Minibinder edits against a bacterial amidase

The target is a bacterial N-acetylmuramoyl-L-alanine amidase.

Target sequence: MDWEHETDKWPFVKAKHFNAIKDVRDVRLIVIHSMEAPEKGDTAEAVAKYFATTATEASAHLCVDNNSIIQCVLDNDVAWAAPGANHDGVHIELAGYAKQEEKEWLDAYSVLVLENAAEATAQYCLKYLIPIRHLTDAQLNVKSNRGIVSHAQVSKVFKKSTHTDPGSGFPWDHFMSRVLEKFNQRKKLLGLN

Starting binder: MSLDEIDYELVKSYQRLKRIIQELKDSGDDSEETRRLIRALEFPKKPLLFPILFVNEQIRKQS

Folding the sequences together gives this model.
């Protein structure tokens, strides 16, 4: 029996900009972004539609809000999300703003965003065999290291952009604990020990 | 060899086998010879998940 885990099949709204990849892509990073978009029940759908229609050369794999996960780029394809980590990353856009303080990321809306993002992240960590850890900048800069990072770290380390999302208020300890719990729940469900 | 280096080598080995198997499946050749080759490659691939998941847990505990 295969020990591989595939992700859930999320609703798909195809982005305009991506690279189709025929070979199996070597994904080492899960990259967390904020959308810089209003915190509403339809925000993931609105941003997915933006990626589907925009002339701007941008996309992400997933758009996540308080009640939805929408896929915009297939897992094996390259999203145009964070120069320096497009080729080896899976990119998740969270409803919210980089300026948000920790308390705002943990309010009633955002805590549900983090639950959905952590579920998707856990599924990708199982699919791509990525250790559940938030990489330091030094670790990110070593190509054999695998883990979870922010868009801000990608920008800072590879110096190909100046993005700061999801911002210094992002509750990494909370998020990572939710990822770990959801990952362990899936491992147990699949009989992986 | 660090845990990160061990993880990298194990995951690369797993992914290389997975890629080869997938290419054989996608080739359109459904001969018994090709089916036997796929089975032979699947056999060493599946047990690699155990050490990979073990190493990943050790990496997490360090972070």
């Amino acid at each position: 029996m295969d020990w591989e885990h595939e992700t859930d099949k999320w609703p798909f709204v195809k982005a305009k900009h991506f690279n189709a990849i025929k070979d199996v892509r070597d994904v080492r990073l899960i990259v967390i972004h904020s959308m810089e978009a209003p915190e509403k029940g339809d925000t993931a759908e609105a941003v997915a539609k933006y990626f589907a229609t925009t002339a701007t050369e941008a996309s992400a794999h997933l758009c996540v809000d308080n009640n939805s996960i929408i896929q915009c780029v297939l897992d094996n394809d390259v999203a145009w999300a964070a120069p320096g980590a497009n080729h080896d990353g899976v990119h998740i856009e969270l409803a919210g703003y980089a300026k948000q303080e920790e308390k705002e990321w943990l309010d009633a809306y955002s805590v549900l965003v983090l639950e959905n993002a952590a579920e998707a992240t856990a599924q990708y960590c199982l699919k791509y065999l990525i250790p559940i850890r938030h990489l330091t900048d030094a670790q990110l800069n070593v190509k054999s290291n695998r883990g979870i990072v922010s868009h801000a770290q990608v920008s800072k380390v590879f110096k190909k952009s100046t993005h700061t999302d999801p911002g210094s208020g992002f509750p990494w300890d909370h998020f990572m604990s939710r990822v770990l719990e959801k990952f362990n729940q899936r491992k147990k469900l699949l009989g992986l020990n | 060899m660090s845990l990160d280096e061990i993880d990298y080598e194990l995951v690369k080995s797993y992914q290389r086998l997975k890629r080869i198997i997938q290419e054989l499946k996608d080739s359109g050749d459904d001969s018994e010879e090709t089916r036997r080759l796929i089975r032979a490659l699947e056999f060493p691939k599946k047990p690699l998940l155990f050490p990979i998941l073990f190493v990943n847990e050790q990496i997490r505990k360090q972070s």

Nothing here was measured: all structures and effects on binding are predictions.

The first mutant is Leu49Phe/Arg60Glu; predicted classification: strongly affinity-reducing. Both edits lie in the binder's second helix. Leu49 rests on target Trp3 and Leu129, and the larger Phe also reaches His5, Leu126 and Leu192. Glu60 gives up arginine's contact with target Leu180 but hydrogen-bonds to the backbone of Ile132. The added contacts do not explain the loss, and the starting design remains the incumbent.

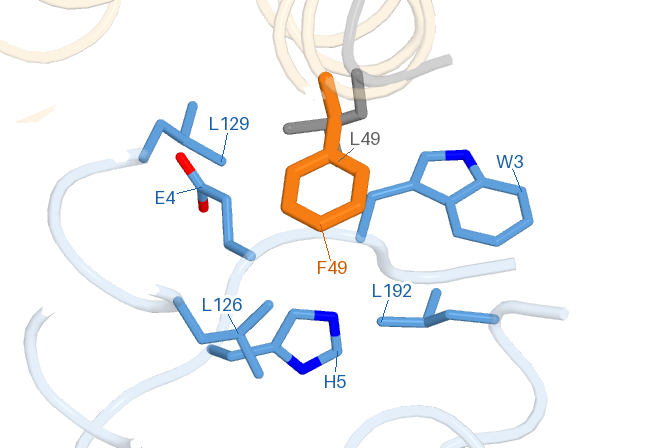
Leu49Phe near target Trp3, Leu129 and Leu192, with the old side chain gray, the new one orange and target residues blue. Only one of the repeated predictions is pictured each time, with dashes for its possible hydrogen bonds; the text goes by what most predictions agree on, which may be fewer bonds.

Lys12Glu/Lys46Trp appears inconsequential for predicted binding, and the incumbent stays. On the first helix, Glu12 turns a salt bridge with target Asp26 into a meeting of like charges. On the second, Trp46 lies against target Met1 instead of Trp3, while binder Tyr14 and Lys45 take up contact with Trp3. Either the bridge matters little or the new packing offsets its loss.

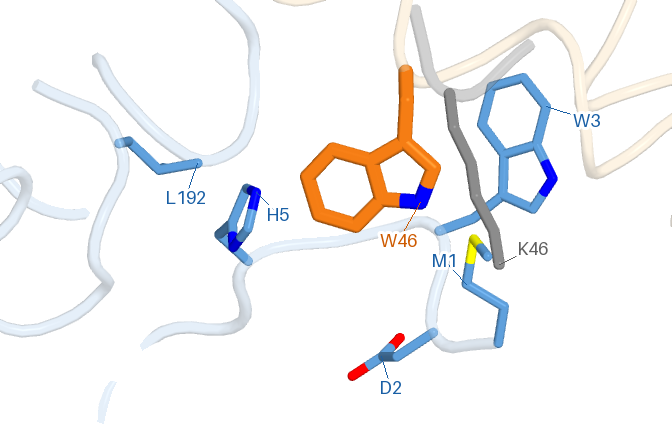
Lys46Trp beside target Met1 and Trp3.

Swapped into the incumbent, Ser2Thr/Lys18Ser boosts predicted binding. Position 2, in the binder's opening loop, has no lasting target contact before or after. Shortening Lys18 in the first helix removes its contact with target Glu4, and binder Gln15 gains a hydrogen bond to target Asp26. Other contacts disappear, so the cause of the gain is unclear. Both edits are carried forward in the new incumbent.

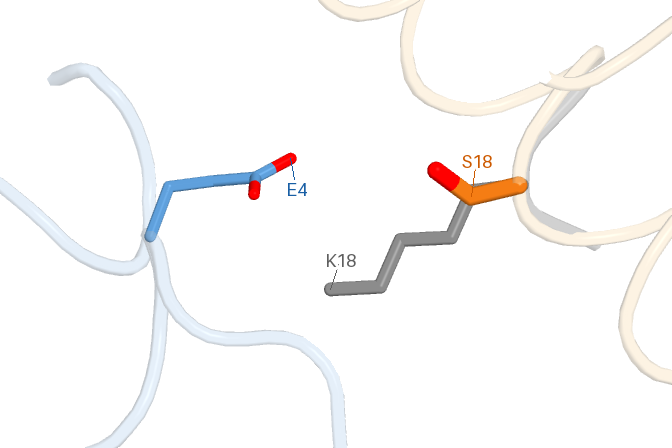
Lys18Ser beside target Glu4.

The Tyr14Asn/Arg60Trp mutant, set against the incumbent, is predicted to be a much weaker binder and is discarded. In the incumbent, Tyr14 hydrogen-bonds to target Glu4 and lies against His5 and Leu129, while Arg60 rests on target Ile132 and Leu180. The mutant cannot be placed reliably on the target. Asn lacks the ring's broad surface and Trp is bulkier and stiffer than Arg, so either could be responsible.

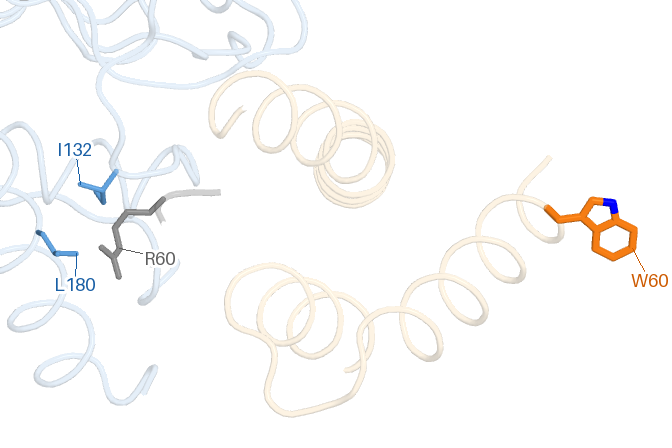
Arg60Trp near target Ile132 and Leu180, with the mutant superimposed on the incumbent's pose.

The Leu49Met/Ile52Lys mutant probably binds far worse, by prediction, and is not kept. Met49 moves off target Leu129 toward Trp3, His5 and Leu192. Lys52, a turn further along, still touches Leu129 and hydrogen-bonds to its backbone, but brings a positive charge near target Arg146. Repulsion at a formerly nonpolar position is a plausible cost, though Met49 may contribute.

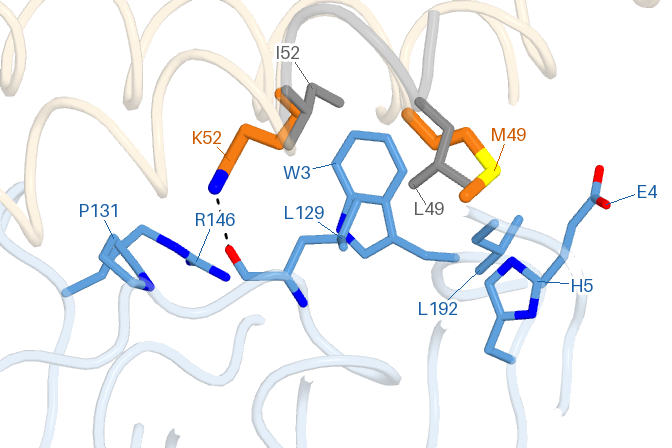
Leu49Met/Ile52Lys among target Trp3, Leu129, Arg146 and Leu192.

Tyr14Phe/Leu49Gln, when placed in the incumbent, leaves predicted binding about where it was and is not adopted. Phe14 loses the hydroxyl's hydrogen bond to target Glu4 but packs against Trp3 and Glu4. Gln49 keeps contact with target Leu129 and hydrogen-bonds to His5. This suggests that the ring at 14 matters more than its hydroxyl, and that 49 can accept a polar side chain that finds a partner.

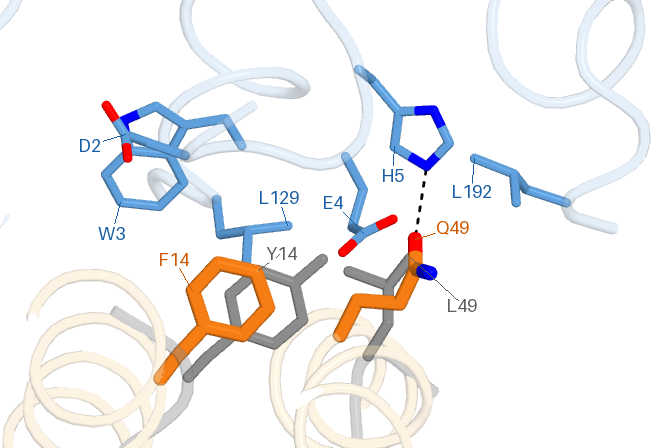
Tyr14Phe/Leu49Gln among target Trp3, Glu4, His5 and Leu129.

Next is Val11Ala/Tyr14Gly; predicted classification: strongly affinity-reducing. No dependable pose emerges, and the incumbent stands. The edits trim Val11, which touched target Arg146, and remove the Tyr14 ring from target His5 and Leu129. Lost packing is a likely cause, and glycine also tends to destabilize helices.

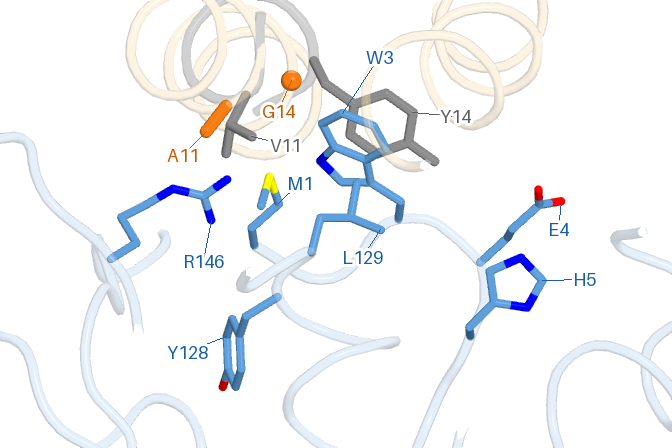
Val11Ala/Tyr14Gly near target Glu4, His5, Leu129 and Arg146.

Asp4Tyr/Lys46Leu appears highly detrimental to predicted binding and is dropped. Asp4, early in the first helix, forms a salt bridge with target Arg133; Tyr can lie against that arginine but cannot balance its charge. Leu46 loses lysine's contact with target Trp3. Since position 46 left Trp3 earlier without evident harm, the salt bridge is the likelier loss.

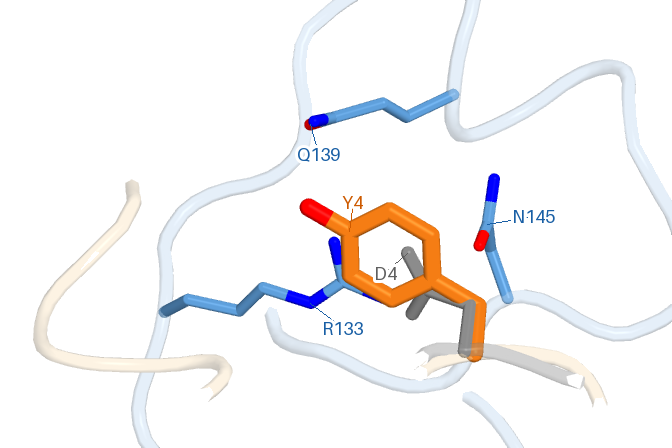
Asp4Tyr beside target Arg133 and Asn145.

Introduced into the incumbent, Asp7Lys/Lys12Met severely impairs predicted binding, so neither edit is kept. Asp7, in the first helix, only grazes target Leu129, Pro131 and Arg146, and Lys12 pairs with target Asp26. The mutant has no trustworthy pose. Because Glu was tolerated at 12, suspicion falls on the positive charge that Lys7 would put near Arg146.

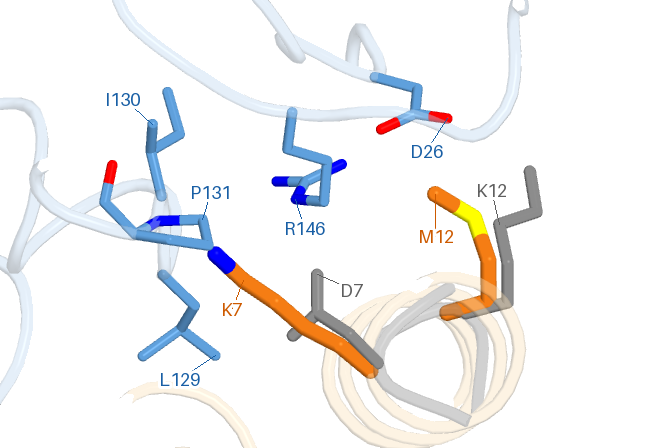
Asp7Lys/Lys12Met near target Asp26 and Arg146, overlaid on the incumbent's pose.

The Arg19Lys/Asn56Gln mutant, set against the incumbent, is a stronger binder in the prediction. Position 19 holds no persistent target contact either way. Gln56, in the second helix, keeps asparagine's hydrogen bond to the backbone of target Leu129 and its contact with Pro131. Elsewhere, binder Val11 meets target Leu129, and binder Tyr14 and Lys45 regain contacts with target Glu4. The longer amide may let the helices settle better, but neither edit is tested alone. This mutant becomes the incumbent.

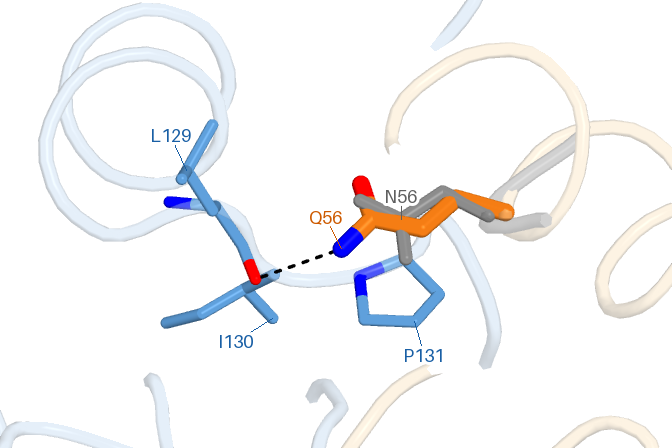
Asn56Gln beside target Leu129, Ile130 and Pro131.

The Ser13Glu/Lys46Met mutant is expected to bind about equally, and the incumbent is retained. Neither Ser nor Glu at 13 engages the target steadily. Met46 rests on target Trp3 as lysine did, suggesting that this contact needs a long side chain more than a charge.

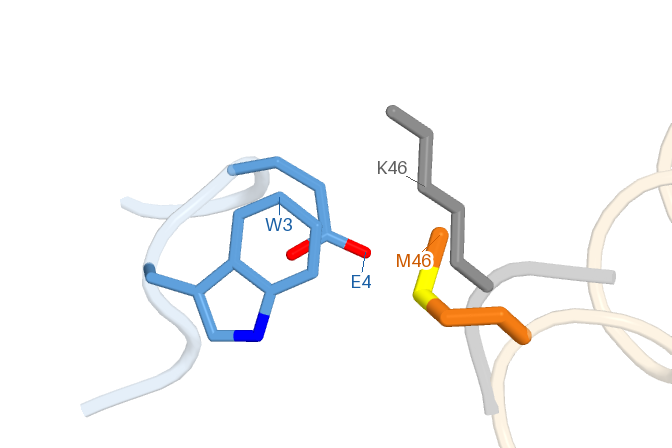
Lys46Met beside target Trp3 and Glu4.

Lys45Thr/Leu49Arg, when placed in the incumbent, shifts predicted binding unfavorably and is set aside. Short, neutral Thr45 loses the second helix's salt bridges to target Asp2 and Glu4. Arg49 still touches target Trp3 and Leu192 but leaves Leu129. A charge may suit this largely nonpolar patch poorly, though the two effects cannot be separated.

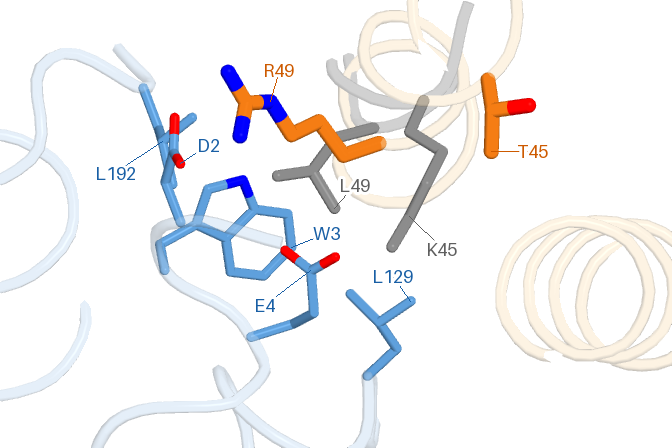
Lys45Thr/Leu49Arg among target Asp2, Trp3, Glu4 and Leu129.

Now take Lys45Glu/Gln56Glu; predicted classification: affinity-neutral. Glu45 also forfeits the bridges to target Asp2 and Glu4, but settles against Trp3. Glu56, lacking an amide donor, loses the backbone hydrogen bond yet packs along target Leu129, Ile130 and Pro131. These polar links seem replaceable when packing takes over. The incumbent is unchanged.

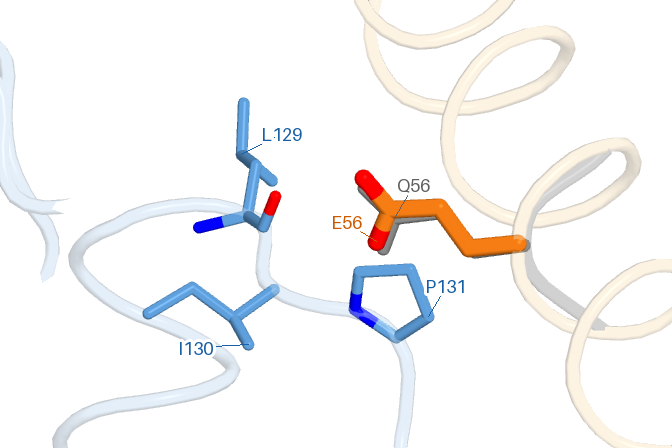
Gln56Glu against target Leu129, Ile130 and Pro131.

Val11Lys/Lys46Ile appears highly detrimental to predicted binding and is rejected. Ile46 preserves the contact with target Trp3. Lys11 retains valine's contact with target Leu129 and forms a salt bridge with Asp26, but also crowds the like-charged Arg146. Binder Tyr14 and Lys45 both lose hold of target Glu4. A long cation at 11 plausibly disturbs the fit by more than its new bridge repays.

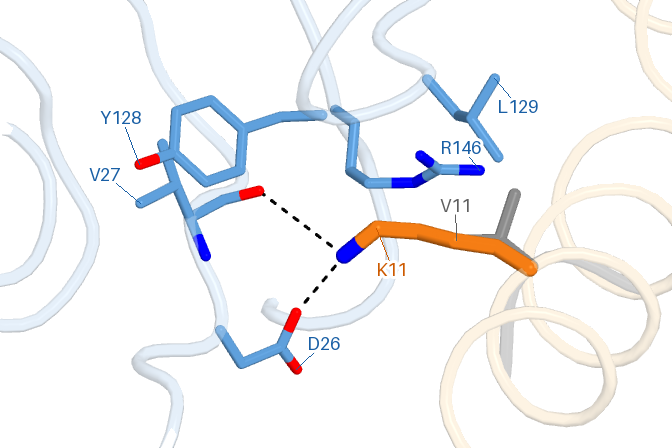
Val11Lys among target Asp26, Leu129 and Arg146.

Swapped into the incumbent, Gln15Lys/Lys46Trp impairs predicted binding and is not retained. Lys15 converts the hydrogen bond with target Asp26 into a salt bridge, but sits near target Arg146, and binder Lys12 loses its own bridge to Asp26. Trp46 leaves target Trp3 for Glu4 and Leu192. Since Trp46 appeared in a neutral mutant earlier, Lys15 is the likelier culprit.

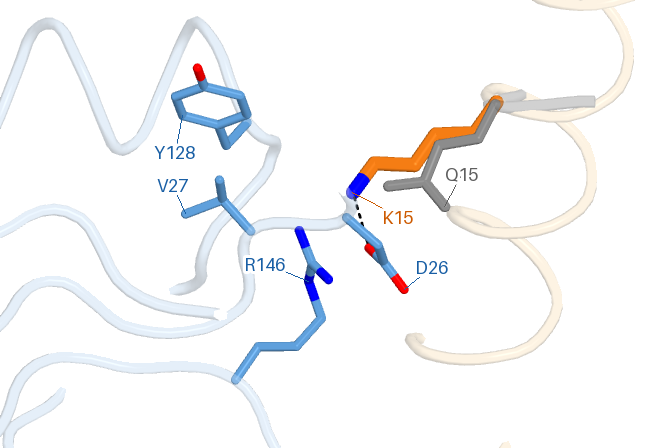
Gln15Lys near target Asp26 and Arg146.

The Ser18Ala/Leu53Ile mutant, set against the incumbent, is modelled as a weaker binder and goes no further. Ser18 only brushes target Glu4, whereas Ala18 touches Met1. In the second helix, Ile53 keeps leucine's contact with target Lys187 and adds Leu192, but binder Leu49 slips off target Trp3. Isoleucine branches closer to the backbone, which may alter how the helix sits.

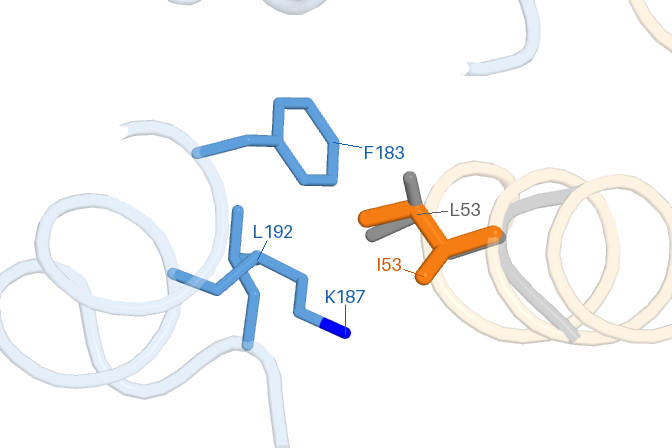
Leu53Ile beside target Phe183, Lys187 and Leu192.

The Glu42Leu/Ile59Thr mutant is predicted to bind far worse, and the incumbent holds. Both positions are in the second helix: Glu42 hardly reaches target Met1, while Ile59 packs against target Pro131 and Arg133. The mutant's placement is too uncertain to read contacts from. Smaller, polar Thr may cover that surface poorly, although Leu42 cannot be excluded.

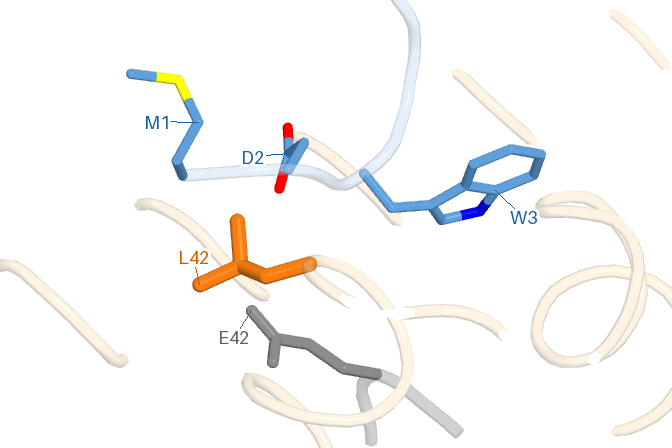
Glu42Leu near target Met1, Asp2 and Trp3, superimposed on the incumbent's pose.

Asp7Glu/Leu53Ile, when placed in the incumbent, shifts predicted binding unfavorably and is not kept. The longer Glu7 forms a salt bridge with target Arg146, and Ile53 again adds target Leu192 to its contact with Lys187. However, binder Tyr14 loses target Glu4 and binder Ile59 loses target Pro131. Both Ile53 mutants fall behind, which points to that shared edit without isolating it.

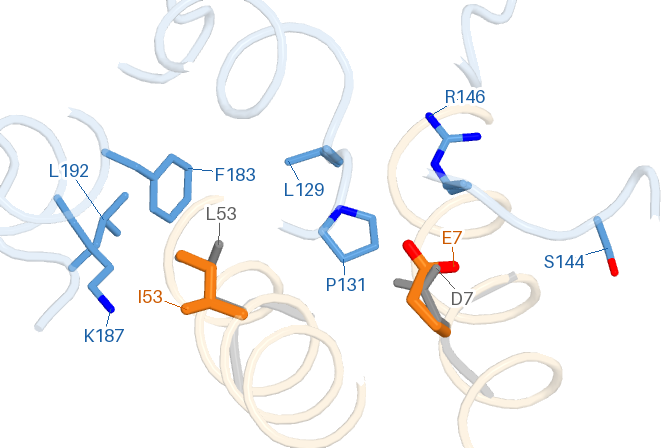
Asp7Glu/Leu53Ile with target Arg146, Lys187 and Leu192.

The best design overall carries Ser2Thr/Lys18Ser/Arg19Lys/Asn56Gln. It is predicted to bind far better than the starting design, with a confidently modelled interface.

Its sequence: MTLDEIDYELVKSYQRLSKIIQELKDSGDDSEETRRLIRALEFPKKPLLFPILFVQEQIRKQS

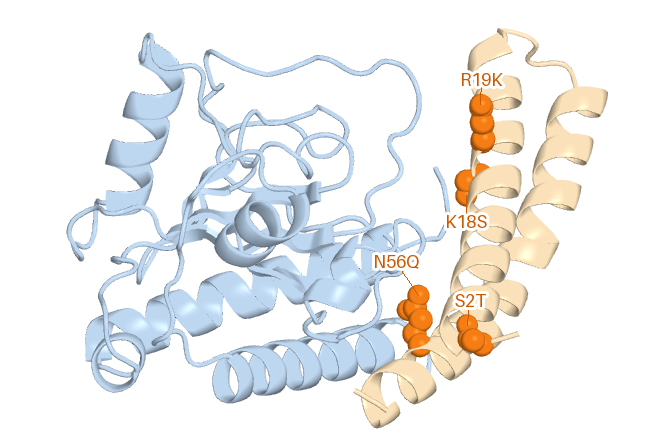
The final complex, with the target pale blue, the binder pale orange and side chains that differ from the start as orange spheres.

The predictions favor two helices gathered around target Leu129, though paired edits make each assignment an inference. On the binder's first helix, they favor Asp4 opposite target Arg133, compact nonpolar Val11 against target Leu129, an aromatic ring at 14, and neutral Gln15 toward target Asp26. On the second, they favor Leu49 and Ile52 over target Leu129, Leu rather than Ile at 53, Gln56 beside the target's Leu129 backbone, Ile59 on target Pro131, and Arg60 across target Ile132 and Leu180.

Binder positions 12, 13, 45 and 46 look more tolerant, and 49 accepts Gln alongside Phe14. The predictions disfavor small side chains at 14 and, most consistently, lysine at 7, 11, 15 or 52, all near target Arg146. A new salt bridge or extra contact does not by itself signal better predicted binding.